Reading a nanobody interface with an ABM domain protein

The nanobody covers a patch of helix, strand and loop on an ABM domain-containing protein from Actinomycetes, a surface that mixes hydrophobic and charged side chains.

Target sequence: MTTNQNTNQNTDGAGSDEPVALYGFLTPKDGHREQLRELLASLVEPSRSHRGSLVYRLQEQEDGRFFLYELWASRAELALHHGTAVLKDVLARLPEHLAGAPEAYEGRLVGE

Starting nanobody: QLQLVESGGGLVQAGGSLRLSCTASGRTYALGWFRQGPGKEREFVARISSDGGDTYYADSVKGRFTISRDNAKNTLYLQMNSLKSEDTAVYYCAATIWGNILREGFFFSWGKGTRVTVSS

In silico complex, binder last:
Amino acid sequence: MTTNQNTNQNTDGAGSDEPVALYGFLTPKDGHREQLRELLASLVEPSRSHRGSLVYRLQEQEDGRFFLYELWASRAELALHHGTAVLKDVLARLPEHLAGAPEAYEGRLVGE
Amino acid sequence: QLQLVESGGGLVQAGGSLRLSCTASGRTYALGWFRQGPGKEREFVARISSDGGDTYYADSVKGRFTISRDNAKNTLYLQMNSLKSEDTAVYYCAATIWGNILREGFFFSWGKGTRVTVSS
């Protein structure tokens, strides 16, 4: 059982002009690796095509986890992405293939 | 698909109690409560993990509010005790797949809300 140390602060800049980076790992249930790969892959082109998407990279790790890195031009653009029908549909289907709730981490770029 | 329907809102005197319910299919989602007071932005209230084992509360409600879920009934609850006028708001239930993020943009499905008014 994982204790969740969640923050509800770092959001007073909703609509800020600064780019926001996100990353996380998604772990498939045993036997669901292919299904999870296909579902996550279906997000890649729509997300890269969305206004404000600067980077959207999905990687399959040797241990079977999937790593997703996203860079968005602003939190406002990221919020619009989260409201799209495509993302909502995928998010509704993801838990069937996940071993547990994924964690997402936000960051600010430092240099290049 | 996933539908979230809140109920249990109403008018209550300060110091009183109220229990909100939300019917929510899908035991695999973490669920939460948000609220929006008059003239305010929507704010996080509480979150519970998909299996009910982990809870997290906003500081303003700790010790007064209790989130719980009954997965056999597909129902999320918020028990609100020691209510204050500052708790007056429309309360929304919402769903997320994320284990660690409370920001409303990471919740992908929302109910229409139920109104709670706390009078002096």

All structures and effects here come from comparing computer models, and none is measured. Numbering runs sequentially along each chain, not by an antibody scheme. Every edit is in the binder, and each mutant is compared with the parent sequence, which is replaced only when a mutant ranks higher.

Problem: What does Trp98→Gly + Gly99→Phe do?

Solution: The mutant ranks far lower. Binder Trp98 lies against target Pro102, Glu103 and Ala104, while binder Gly99 makes a backbone hydrogen bond with that proline. The mutant cannot be placed reliably. Losing the large ring or crowding the backbone pairing could each be responsible.

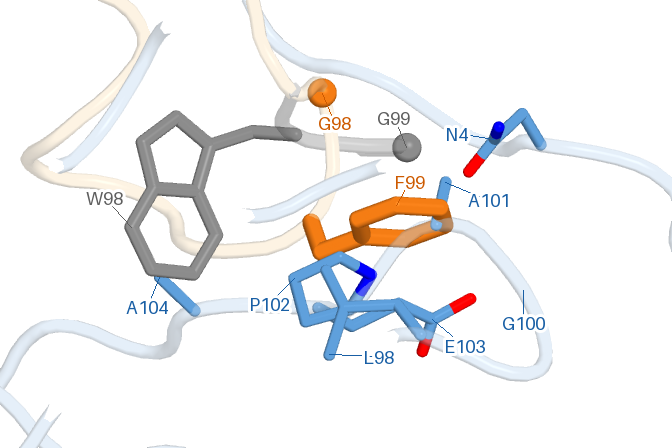
Trp98→Gly + Gly99→Phe overlaid on the parent pose near target Pro102, Glu103 and Ala104, with old side chains gray, new ones orange and target residues blue. The close-ups each come from a single predicted structure, whose polar contacts are dashed; the description keeps to bonds found in a majority of the models.

Problem: How does Gly53→Lys + Phe108→His fare?

Solution: The predicted effect is negative. Binder Gly53 has no consistent contact, but binder Phe108 rests on target Leu91 and Ala92. The more polar histidine may suit that helix less, although the mutant's position is uncertain and the edits are not separated.

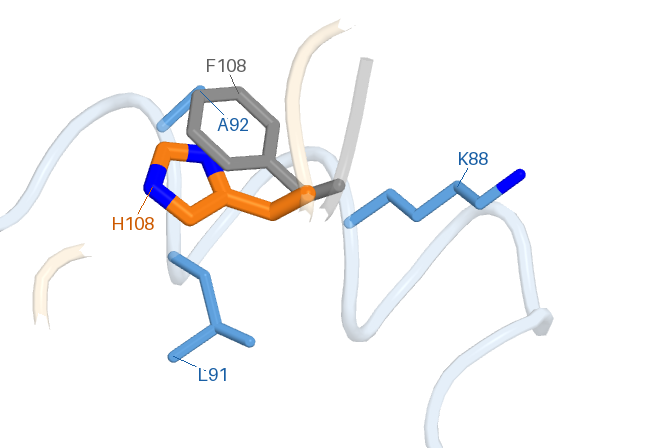
Phe108→His beside target Lys88, Leu91 and Ala92.

Problem: What follows from Gly99→Ser + Arg103→Glu?

Solution: The pair is predicted to weaken binding. Binder Arg103 sits near the like-charged target Arg75 but forms a salt bridge with target Glu106. Glutamate would swap those attractions and repulsions, and serine might disturb the glycine's backbone bond. No dependable model shows which matters.

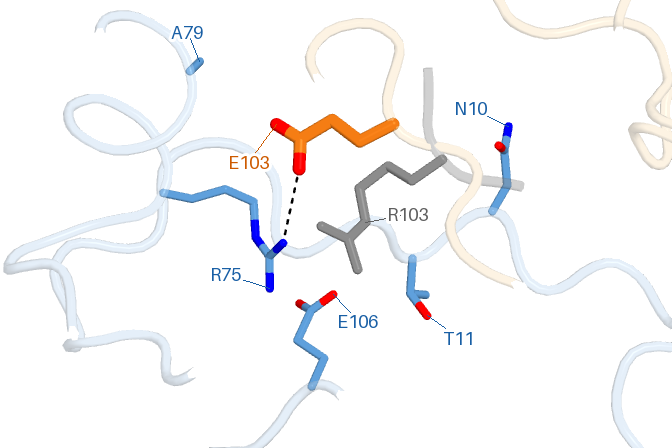
Arg103→Glu with target Arg75, Ala79 and Glu106.

Problem: Where does Thr28→Tyr + Tyr29→Leu rank?

Solution: It ranks lower, with no clear docking. Both original residues touch target Pro95, and binder Tyr29 also hydrogen-bonds to the backbone of target Ala92. Leucine's side chain cannot make that bond, which may contribute.

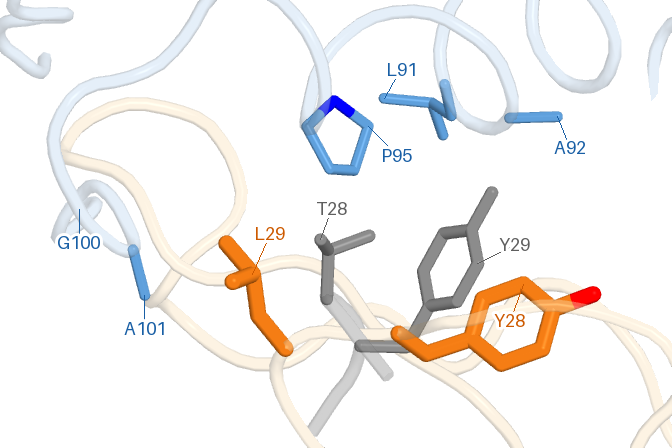
Thr28→Tyr + Tyr29→Leu overlaid on the parent pose near target Ala92 and Pro95.

Problem: What is the effect of Asn100→Glu?

Solution: The predicted effect is strongly negative. Binder Asn100 leans on target Glu103 and hydrogen-bonds to the backbone of target Ala104. The mutant's arrangement is unresolved, but a longer, acidic side chain plausibly misses that bond and repels the neighbouring glutamate.

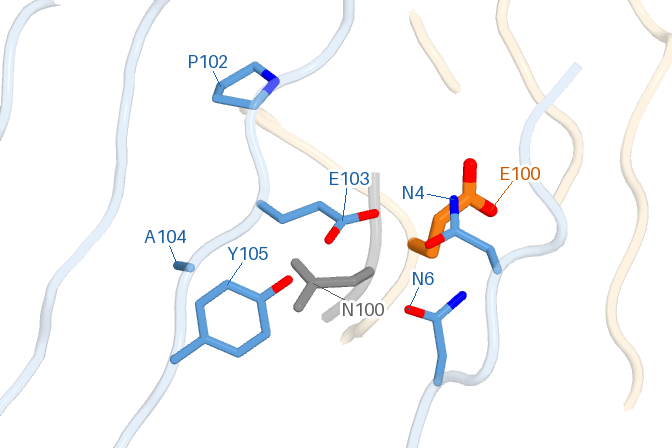
Asn100→Glu overlaid on the parent pose near target Glu103 and Ala104.

Problem: How does Ala30→Thr + Leu102→Thr compare?

Solution: It ranks higher and becomes the parent sequence. Binder Thr30 grazes target Ala101, where alanine had no regular partner, and binder Thr102 gives up leucine's contact with target Asn8. The nanobody also shifts. These small contact changes do not explain the gain.

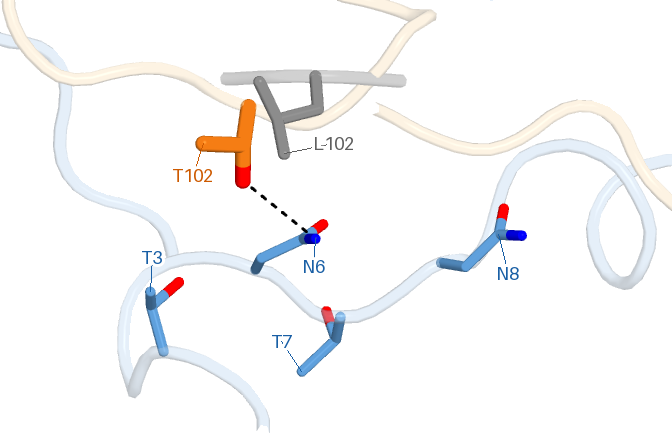
Leu102→Thr near target Asn6, Thr7 and Asn8.

Problem: What happens with Ile97→Phe?

Solution: It is predicted to weaken binding greatly. Binder Ile97 nestles among target Leu91, Pro95 and Pro102. Phenylalanine is also hydrophobic yet gives no trustworthy placement, suggesting that its rigid ring is the wrong shape for this space.

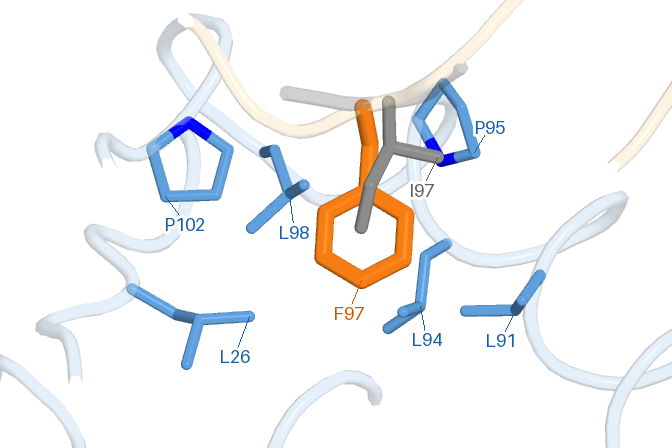
Ile97→Phe among target Leu91, Pro95 and Pro102.

Problem: What does Ile97→Leu + Arg103→Asn do?

Solution: This mutant ranks far lower. In a shifted pose, binder Leu97 loses target Leu91 while reaching target Leu94 and Leu98. Binder Asn103 replaces the salt bridge to target Glu106 with a hydrogen bond, and binder Tyr29 stops packing against target Ala92. Altered branching or lost charge could carry the cost.

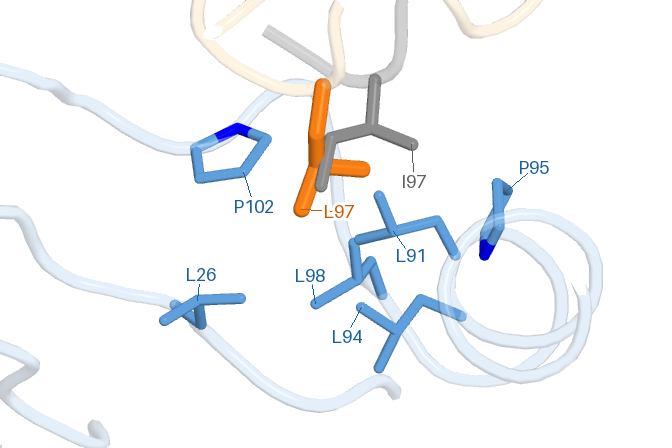
Ile97→Leu among target Leu91, Leu94, Pro95 and Leu98.

Problem: How does Trp98→Glu fare?

Solution: Its predicted effect is strongly negative, and no reliable complex emerges. The broad ring covering target Pro102, Glu103 and Ala104 gives way to a smaller acid, probably sacrificing packing while bringing like charges together.

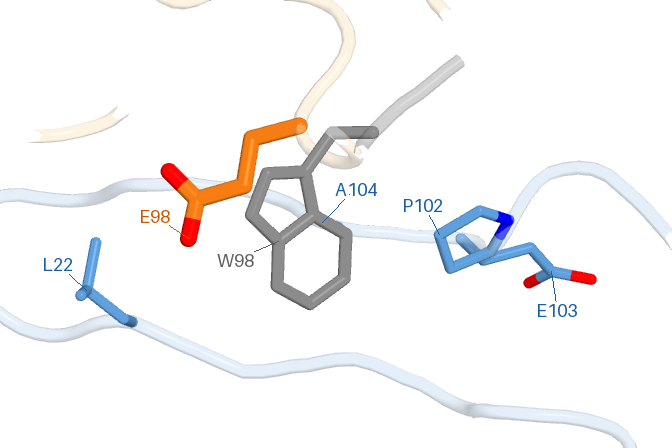
Trp98→Glu beside target Pro102, Glu103 and Ala104.

Problem: What follows from Gly105→Asp?

Solution: The edit is predicted to strengthen binding greatly and joins the parent sequence. Glycine offers only a backbone hydrogen bond to target His82. Aspartate keeps it, adds a side-chain bond, and fits against target Ala79 and His82. As the pose adjusts, binder Arg103 leaves its salt bridge with target Glu106 and settles against target Arg75. The firmer hold on the histidine likely explains the gain.

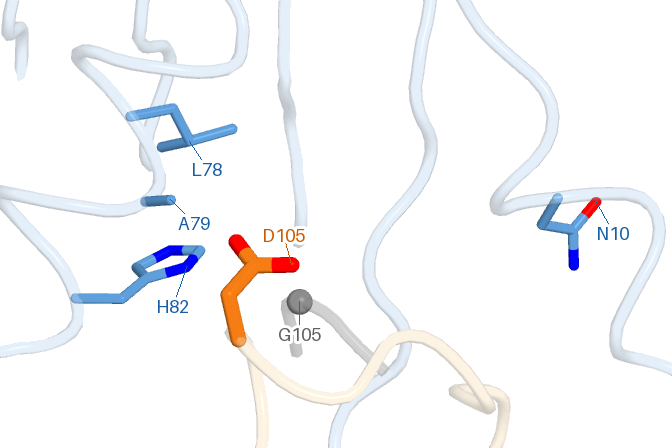
Gly105→Asp beside target Leu78, Ala79 and His82.

Problem: Where does Ile101→Phe rank?

Solution: It ranks far lower. Binder Ile101 only brushes target Asn8 and Ala104, whereas phenylalanine presses against that alanine, and binder Arg103 regains its salt bridge. The contacts leave this drop unexplained.

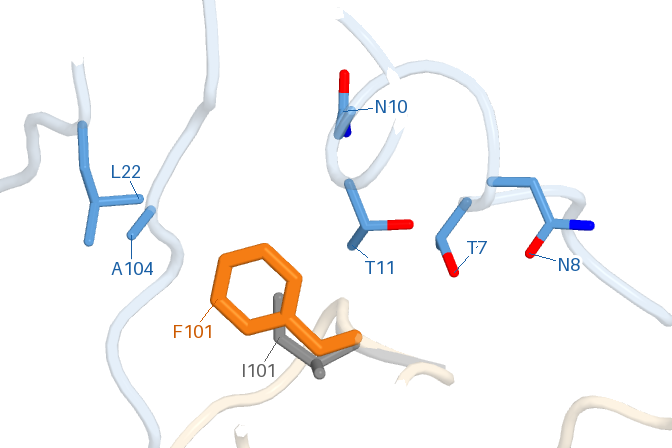
Ile101→Phe near target Asn8, Leu22 and Ala104.

Problem: What is the effect of Tyr29→Ile + Ile97→Tyr?

Solution: Binding is predicted to weaken sharply, and the docking becomes uncertain. One edit removes the hydroxyl that bonds to target Ala92. The other brings a bulky ring to the hydrophobic patch at target Leu91 and Pro95, where phenylalanine already fares poorly. Both may contribute.

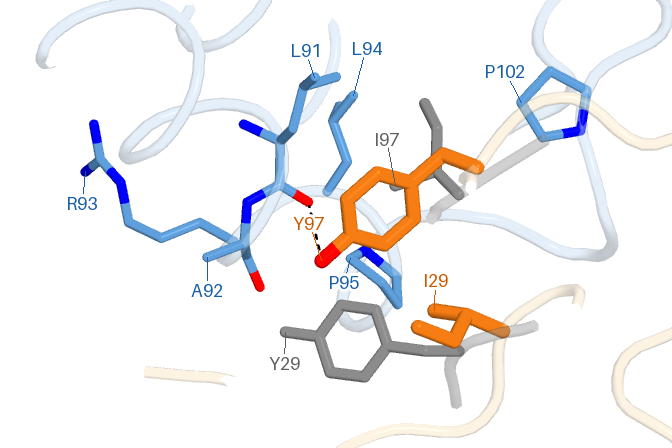
Tyr29→Ile + Ile97→Tyr around target Leu91, Ala92 and Pro95.

Problem: How does Thr28→Phe + Trp98→Met compare?

Solution: It ranks far lower. Binder Phe28 extends from target Pro95 to target residues 98 to 101, while binder Met98 leaves target Pro102 and Glu103 for target Leu22, Tyr105 and Glu106. The nanobody moves, separating its Tyr29 from target Ala92 and its Ile97 from target Pro95. The new contacts apparently fail to repay those losses.

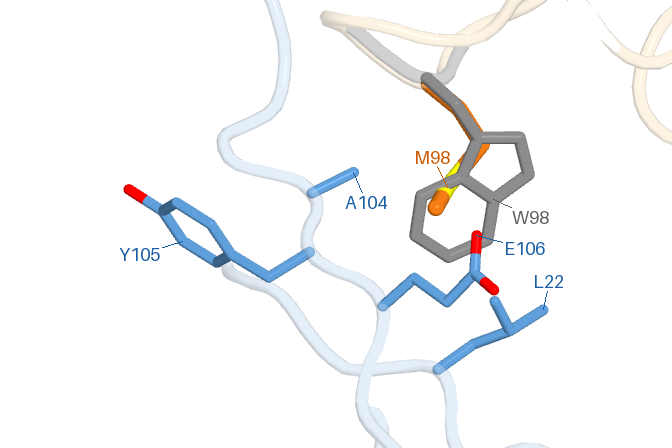
Trp98→Met near target Leu22, Ala104, Tyr105 and Glu106, with the parent overlaid on the mutant's pose.

Problem: What happens with Tyr56→Pro + Asp105→Ile?

Solution: The predicted effect is large and negative. In an altered pose, binder Ile105 touches target Leu78 and Ala79 and keeps the backbone bond to target His82, but loses the side-chain bond. Binder Pro56 drops tyrosine's faint contacts with target Asn4 and Asn6 and may strain the backbone, so the cause could be shared.

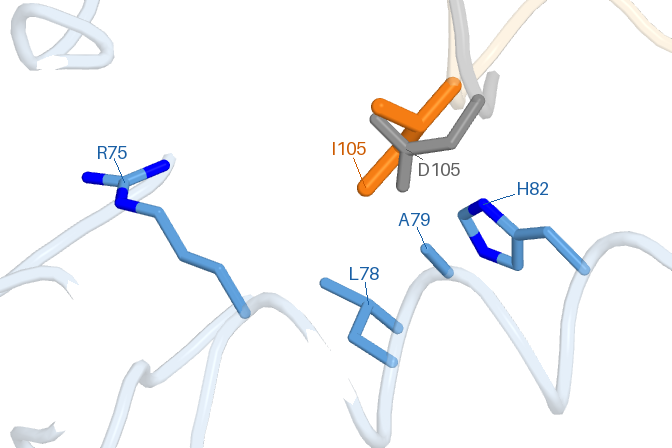
Asp105→Ile beside target Leu78, Ala79 and His82.

Problem: What does Thr28→Gly + Thr102→Gln do?

Solution: The predicted effect is positive, and both edits enter the parent sequence. Binder Gly28 only skims target Pro95, where threonine packed, and binder position 102 still has no stable partner. The nanobody resettles so that its Ile97 also reaches target Leu94, a possible indirect benefit that cannot be assigned to either edit.

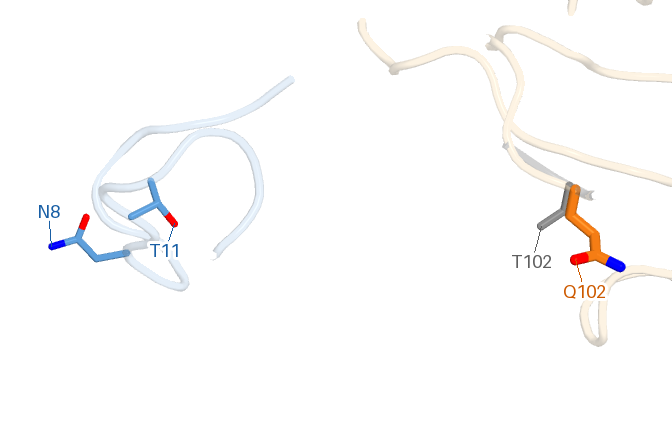
Thr102→Gln near target Asn8 and Thr11.

Problem: How does Gly99→Lys + Phe108→Thr fare?

Solution: The mutant ranks far lower. Binder Lys99 keeps the backbone bond and adds contacts with target Ala101 and Glu103. Binder Phe108 spans target Lys88, Leu91 and Ala92, whereas threonine reaches only the leucine. The pose changes, and binder Ile97 loses target Leu94. Thinner coverage of this helix is a plausible cause.

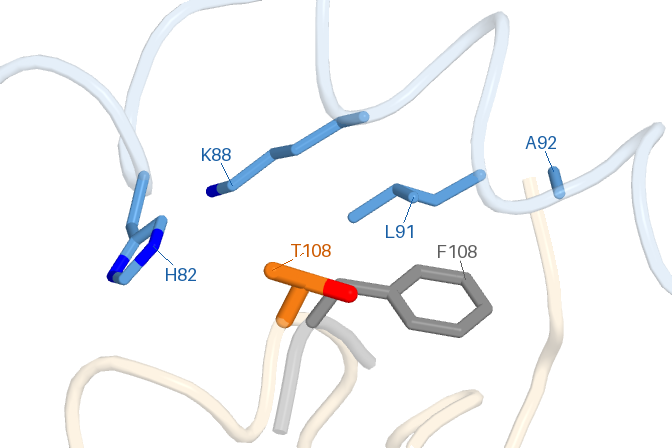
Phe108→Thr beside target Lys88, Leu91 and Ala92.

Problem: What follows from Ile97→Val + Phe108→Asp?

Solution: Together they are predicted to weaken binding greatly. The shorter binder Val97 loses target Pro102, and binder Asp108 retains only target Leu91, putting a charge against a hydrophobic side chain. Binder Tyr29 also loses packing with target Ala92, and binder Asp105 its side-chain bond to target His82. Either edit may loosen the fit.

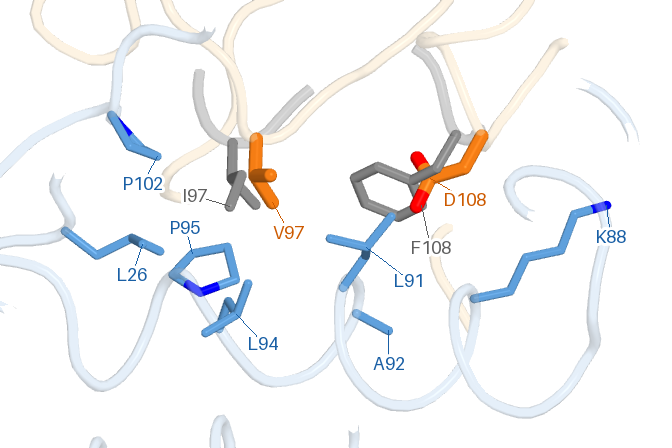
Ile97→Val + Phe108→Asp with target Lys88, Leu91, Ala92, Pro95 and Pro102.

The best design overall carries Thr28→Gly + Ala30→Thr + Leu102→Gln + Gly105→Asp. It ranks far higher than the start, and its interface is predicted with confidence.

Final nanobody: QLQLVESGGGLVQAGGSLRLSCTASGRGYTLGWFRQGPGKEREFVARISSDGGDTYYADSVKGRFTISRDNAKNTLYLQMNSLKSEDTAVYYCAATIWGNIQREDFFFSWGKGTRVTVSS

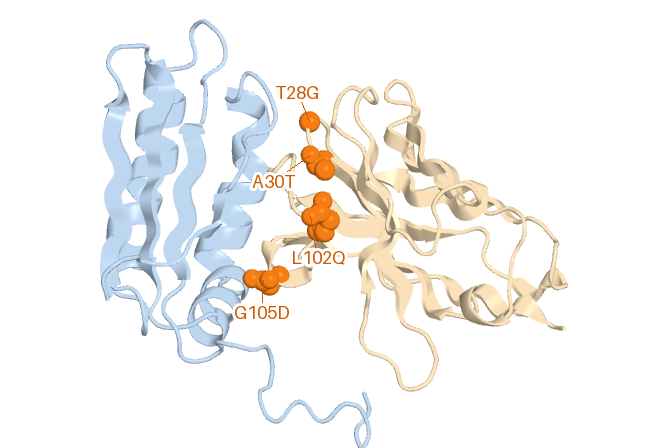
The whole final complex, with the target pale blue, the binder pale orange and side chains that differ from the start as orange spheres.

For this target, the predictions favor an interface carried by binder positions 97 to 108, supported by binder Tyr29. Against the target helix around Leu91 and Pro95, they favor a binder with isoleucine at 97, phenylalanine at 108 and a hydrogen-bonding tyrosine at 29. Along target Pro102 to Ala104, they favor the binder's broad Trp98, backbone-paired Gly99, neutral polar Asn100 and aliphatic Ile101. The clearest gain is binder Asp105, bonding to target His82 through both backbone and side chain.

In the binder, the predictions argue against phenylalanine at 97 or 101 and glutamate at 98 or 100. They also disfavor smaller polar residues at 108 and replacements at 29 or 99, though only through paired edits. Extra contacts alone do not ensure a higher rank, particularly when they displace existing ones.